Designing a minibinder for a VOC domain-containing protein

The site on this VOC domain-containing protein from Gammaproteobacteria poses a problem of mixed chemistry. Much of it is loop, and hydrophobic side chains lie among acids, bases and exposed backbone groups. A binder has to cover the nonpolar patches while finding partners for any polar groups it buries. All structures and outcomes here are model predictions, and none comes from an experiment.

Target sequence: MKLAAIRIPCQNLKDAQAFYVDKLGLNPAFGSPSEGFVGMQLQNVQLILEPQEQGEFECGRYLGFSLAVEDINTFYSEACARGVLFSNKPEKQSWGGIMTHMYDNSGNIFSVIEV

Starting binder sequence: QSKEEQIAELRQQYQSEIFQIRSDFGDQVNALQEMAEAGDQDEAKRLAAEALKEFNQRQAEARQRYMQQVAEVLAQ

The two are predicted to dock like this:
């Protein structure tokens, strides 16, 4: 058993694709806004942008996953320069890791950790 | 109108209110990201922190109102 994909609700797929591709530097792998989904491949896991759906798949929540980066301070500084919003600077946690939280363009929130 | 029907209407109103609160928050975040991209990153960060705090408070208030309204129906 392996994690195959994580679905991300979006207010606007074209704007979400621009956020994840242009601001975060992810590569689209399949789909398009006109097809109603945009897939990006991160190693073994797909991130799939889909339209939000009232009552079932809404934006504006914690998405319950973490993105791992190698140099979180450089990642943070470069993302901020491109207009990405974070809750705070990367901070050392009691468990020893370094973490922050990122907003996407639809008001979703997920964590970013240094590995 | 039965208690069950009254509660179903309250639930629908609550769900619609939460959706609007989340939609408003997404619009705010998108606008603040445009502000940060235009060069005012520190102001955008401050406003985003305030928006998140208000967003959490609006959701909590909506949920508490819904729970109170349901309790009032059940007490009839």

The 76-residue binder meets the target with two helices. Each round applies mutations to the baseline, the best binder so far, and is compared with it.

Round 1. If we introduce Q41->E, we see much looser predicted binding. In helix 2, the binder's Q41 hydrogen-bonds to the backbone of target C80, whereas the variant yields no reliable pose. Glutamate has nearly the same shape but cannot donate a hydrogen bond, and its negative charge may be unwelcome near backbone carbonyls. Q41 stays.

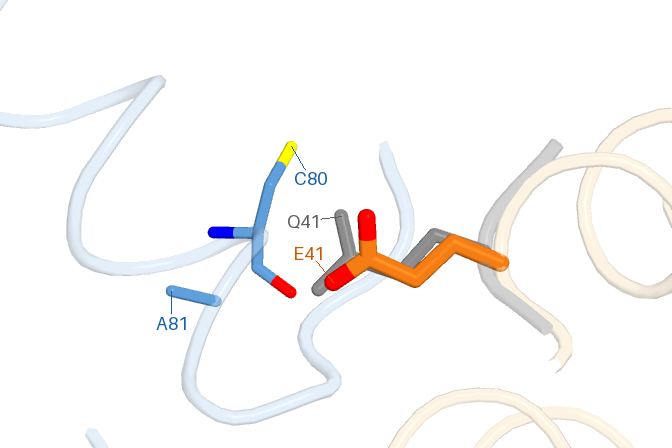
Q41->E beside target C80 and A81, with the old side chain in gray, the new one in orange and target residues in blue. Each close-up shows one of several predicted models, with close polar atoms joined by dashes; the text follows the consensus of the predictions, so the two can differ.

Round 2. The predicted outcome for R22->Q, compared with the baseline, is a large loss. From helix 1, the binder's R22 forms a salt bridge with target E58 and rests against target C59 and R61. The glutamine variant cannot be placed with confidence. Being shorter and neutral, glutamine probably cannot replace that pairing, and R22 is retained.

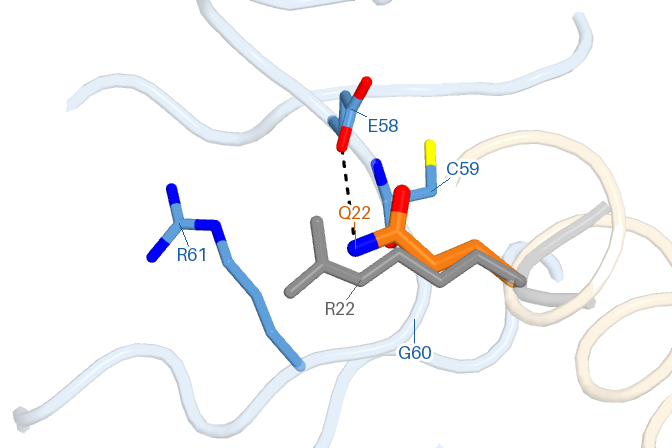
R22->Q next to target E58, C59, G60 and R61.

Round 3. Relative to the baseline, R22->K, F25->M and A44->V greatly weaken the predicted association. No dependable pose emerges. Lysine keeps the charge that faces target E58 but lacks arginine's broad guanidinium group. Methionine removes the ring lying against target Y103 and G107, and valine adds bulk where alanine grazes target L85. Any of these could be responsible, and none is kept.

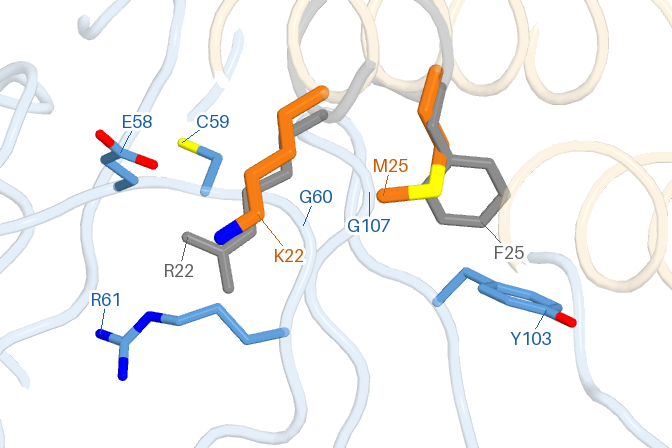
R22->K and F25->M, laid onto the earlier design's pose, with target E58, R61, Y103 and G107.

Round 4. For predicted binding, Q33->L with K45->W is harmful. The binder's Q33, in helix 1, lies against target F19 and L85 and hydrogen-bonds to the backbone of target Y103 and D104. Leucine's side chain cannot make such bonds. Tryptophan puts a large ring where K45 only brushes target Y76, C80 and L85. The pose is uncertain and the effects cannot be separated, so both are dropped.

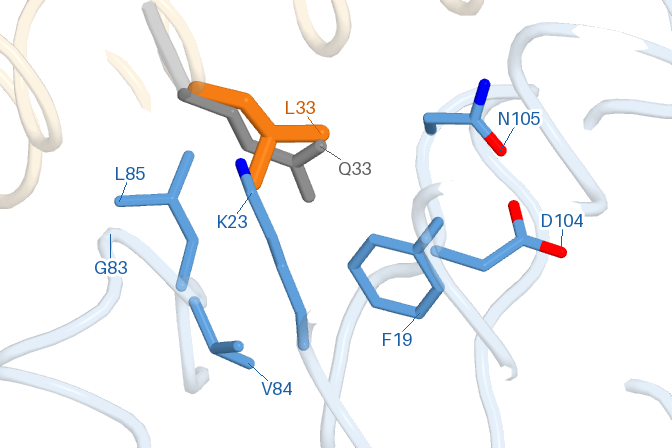
Q33->L among target F19, K23, L85, D104 and N105.

Round 5. With V29->L in place, predicted binding is about the same as for the baseline. Both side chains reach from helix 1 to target Y103 and G107, and the binder's Q33 picks up contact with target N105. The patch seems to accept either aliphatic residue without rewarding the extra carbon. V29 remains.

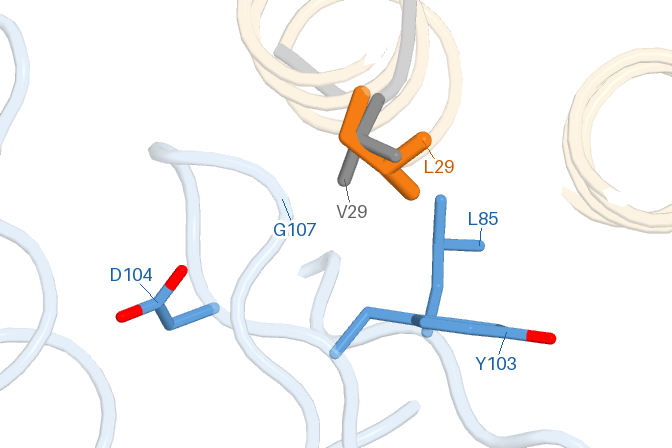
V29->L against target Y103 and G107.

Round 6. Predicted binding after F19->L is far worse than that of the baseline. The binder's F19, in helix 1, nestles against target Q52, Q54 and E58, and with leucine the model cannot settle on a pose. Polar side chains have methylene groups and flat ends that can pack against a ring, so shape may matter more here than hydrophobicity alone. The phenylalanine stays.

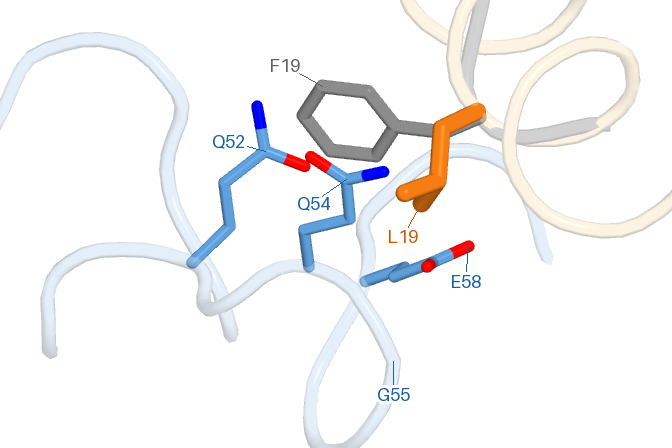
F19->L, laid onto the earlier design's pose, near target Q52, Q54 and E58.

Round 7. If we introduce Q33->G and A48->S, we see much looser predicted binding, with no trustworthy pose. Glycine removes the side chain that bonds to the backbone of target Y103 and D104, and it tends to destabilize helices. Serine adds a hydroxyl where the binder's A48 just reaches the hydrophobic target L85. Either could contribute, and both are discarded.

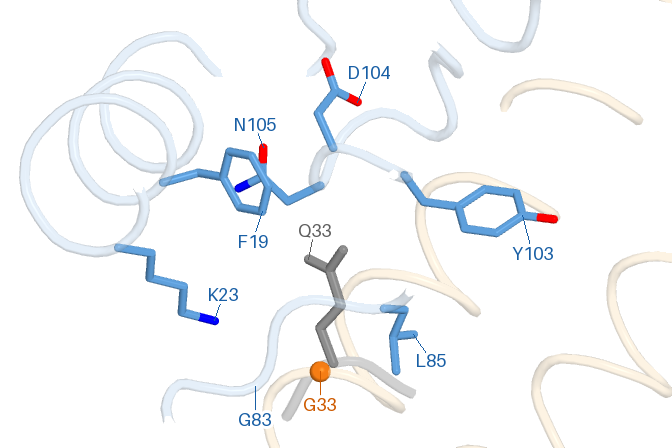
Q33->G with target F19, L85, Y103 and D104.

Round 8. The predicted outcome for Q33->N is a loss against the baseline, and the variant's placement is unresolved. Asparagine keeps the amide but is one methylene shorter. It may fall short of the backbone of target Y103 and D104, with nothing in this design to compensate. Q33 is retained.

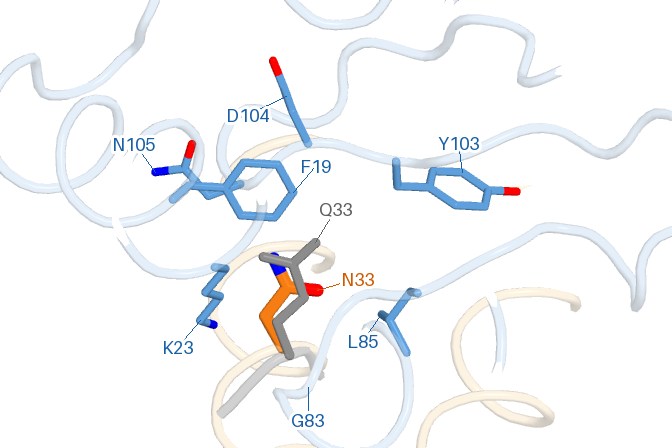
Q33->N near target L85, Y103, D104 and N105.

Round 9. Relative to the baseline, S16->A and N30->K strengthen the predicted association. Both sit in helix 1. The binder's N30 only skims target N105, but K30 lies against target D15 and forms a salt bridge with it. Binder Q33 also gains contact with target N105. Alanine, like serine, hardly meets target Q54, though it may steady the helix. The charge pair is a plausible explanation, but it is not tested alone. Both mutations enter the baseline.

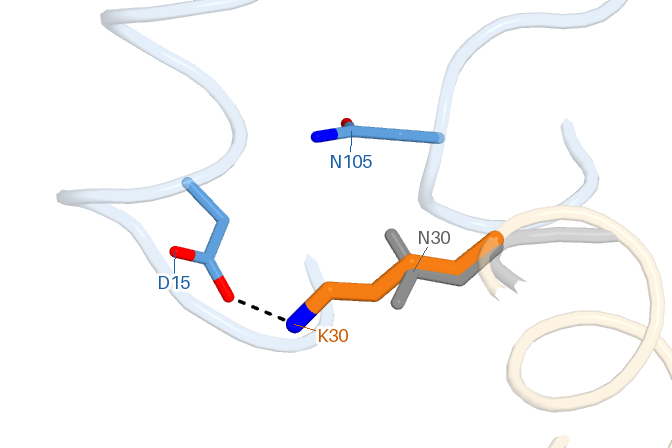
N30->K with target D15 and N105.

Round 10. For predicted binding, K45->M is beneficial. The lysine in helix 2 makes only glancing contact with target Y76 and L85, while methionine settles against target F86. A flexible, uncharged chain probably suits this hydrophobic stretch better. Nearby, binder A48 now meets target Y103, and binder Q41 packs against target C80 while shifting its backbone hydrogen bond from that residue to target V84. Binder R22 loses its packing with target R61. M45 is carried forward.

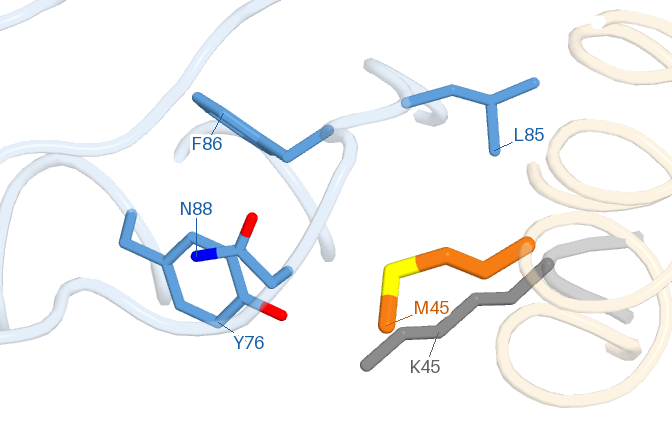
K45->M among target Y76, L85, F86 and N88.

Round 11. With I18->V and A36->E in place, predicted binding is far weaker than for the baseline. In helix 1, binder position 18 remains at the fringe of target E58. The small A36 sits against target G83, and glutamate extends to target C80 and L85 as well, while binder Q41 loses its bond to target V84. The added contact may come at the cost of burying an unpaired charge, although valine could also weaken the binder's own packing. Neither is kept.

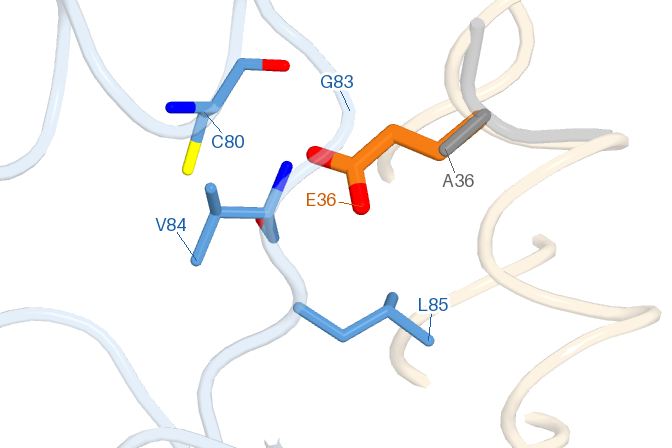
A36->E beside target C80, G83, V84 and L85.

Round 12. Predicted binding after S23->N, F55->M and Q64->R is better than that of the baseline. In helix 1, N23 preserves serine's backbone hydrogen bond with target Q11 and adds bonds to target Q11 and Q52, as suits an amide that both donates and accepts. Binder D27 now bonds to target Q11 too, and R22 regains target R61. In helix 2, M55 retains little of phenylalanine's contact with target G60, and position 64 makes no lasting contact with either residue. The polar network may explain the gain, but the credit cannot be divided. All three join the baseline.

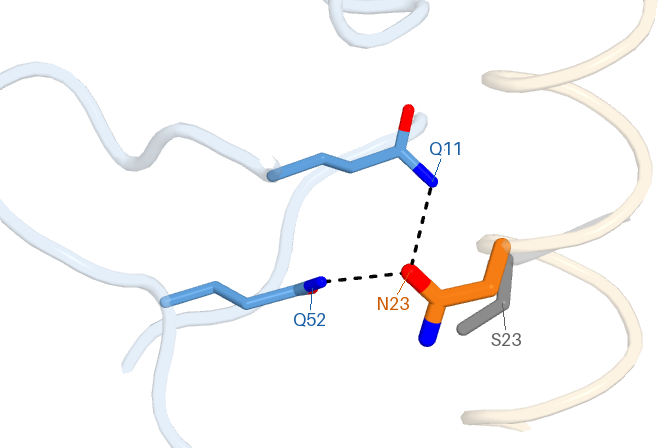
S23->N with target Q11 and Q52.

Round 13. If we introduce F19->E, V29->R and A44->I, we see much looser predicted binding, and no convincing pose. Glutamate replaces the binder's ring with a negative charge near target E58. Arginine brings a long, charged chain to where valine lies against target Y103 and G107, and isoleucine adds bulk beside target L85. Each is a plausible liability, and the set is discarded.

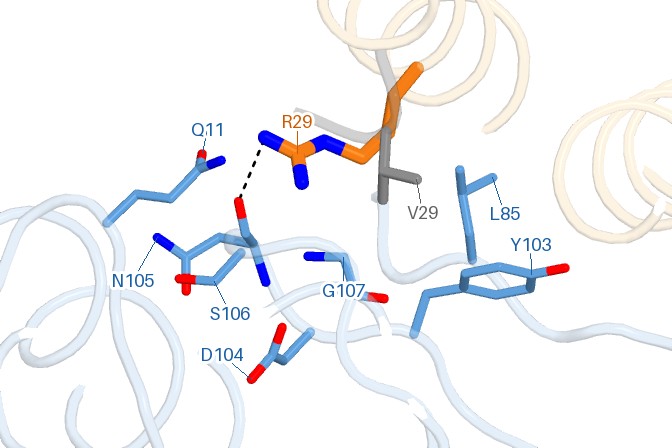
V29->R near target Y103, D104, N105 and G107.

Round 14. The predicted outcome for D27->E with K30->I is a loss against the baseline. The longer E27 gives up aspartate's hydrogen bond to target Q11. I30 rests on target N105 but cannot keep lysine's salt bridge with target D15. Binder Q33 also loses its bond to target Y103. New contacts from binder M45 to target S87 and N88 apparently do not repay these polar losses, so D27 and K30 stay.

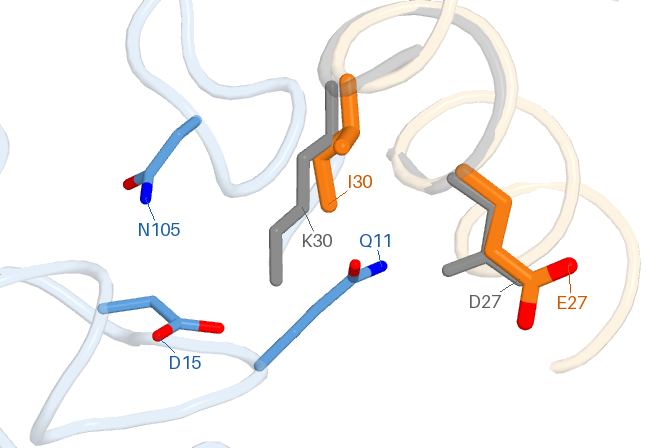
K30->I and D27->E with target Q11, D15 and N105.

Round 15. Relative to the baseline, F19->Y, D27->N and Q41->I leave the predicted association about unchanged. The binder's Y19 keeps a ring against target Q52, Q54 and E58. N27 loses the hydrogen bond to target Q11, I41 touches target C80 without glutamine's backbone bonds, and binder Q33 lets go of target Y103. These bonds seem dispensable in this combination, which suggests that charge was the larger problem in round 1 and points toward the lost salt bridge in round 14. Offsetting effects remain possible. The baseline stands.

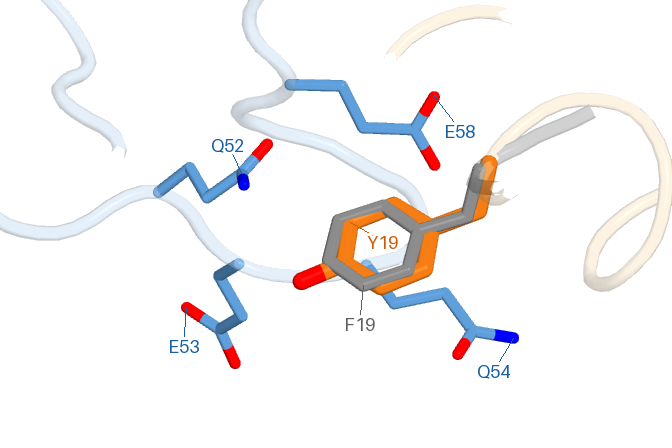
F19->Y against target Q52, Q54 and E58.

Round 16. For predicted binding, Q33->R is harmful. The binder's glutamine bonds to the backbone of target Y103 and D104 and touches target L85 and N105. Arginine instead lies against target F19, with its positive charge close to target K23. Binder K30 also loses its packing on target D15. Lost bonds and repulsion probably both count, and Q33 is retained.

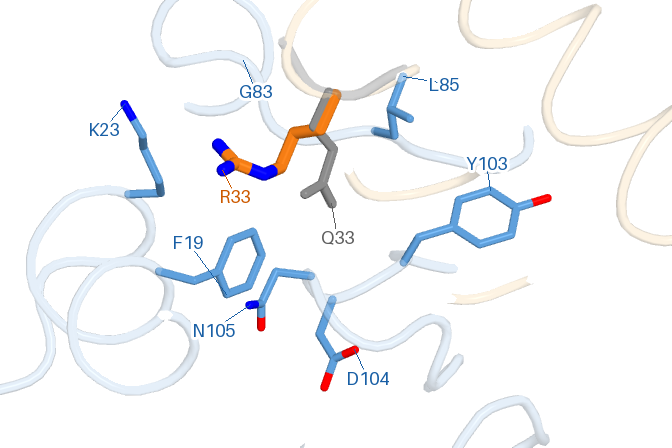
Q33->R near target F19, K23, Y103 and D104.

Round 17. With A16->L, Q33->N and A48->V in place, predicted binding is about the same as for the baseline. The binder's L16 stays marginal to target Q54. N33 trades glutamine's contacts for a hydrogen bond to the backbone of target G83, and V48 reaches target L85 as well as Y103. Since Q33->N alone was a loss in round 8, the added packing or the changes adopted since may be compensating. None is carried forward.

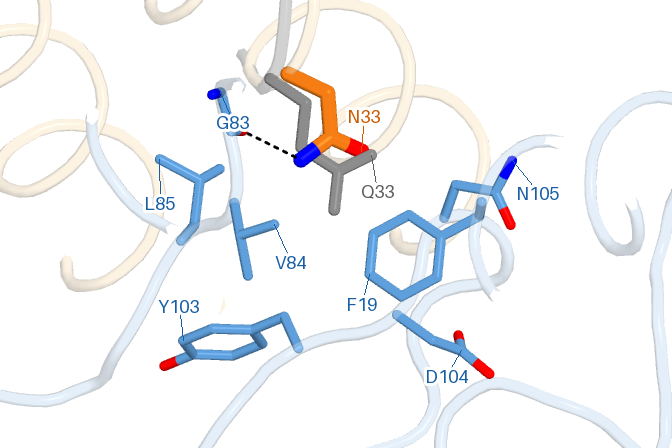
Q33->N with target G83, L85, Y103 and D104.

The best design is the one from round 12, carrying S16->A, S23->N, N30->K, K45->M, F55->M and Q64->R. It is predicted to bind far better than the starting binder, with a confidently modelled interface.

Final binder sequence: QSKEEQIAELRQQYQAEIFQIRNDFGDQVKALQEMAEAGDQDEAMRLAAEALKEMNQRQAEARRRYMQQVAEVLAQ

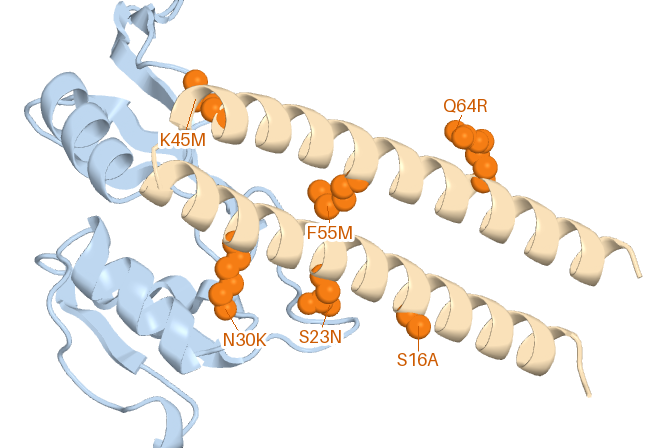
The final complex, with the target in pale blue, the binder in pale orange and side chains that differ from the start as orange spheres.

What does this target want from a binder? Along helix 1, the predictions favor an aromatic ring at binder position 19 against target Q52, Q54 and E58, and arginine at 22 to pair with target E58. Glutamine is preferred at 33, where it reaches the backbone of target Y103 and D104. The favored design also has asparagine at 23 for target Q11 and Q52, lysine at 30 for target D15, and phenylalanine at 25 with a modest aliphatic residue at 29 over target Y103 and G107, though only position 29 among these is varied alone. Binder E37 pairs with target K23 but is never tested.

Along helix 2, the predictions favor methionine at 45 against target F86 and a neutral side chain at 41 beside target C80. They argue against an acid at 41, a positive charge at 33, and giving up the ring at 19 or the arginine at 22. With less certainty, because the mutations come in groups, they also disfavor an acid at 19 or 36, arginine at 29 and added bulk at 44.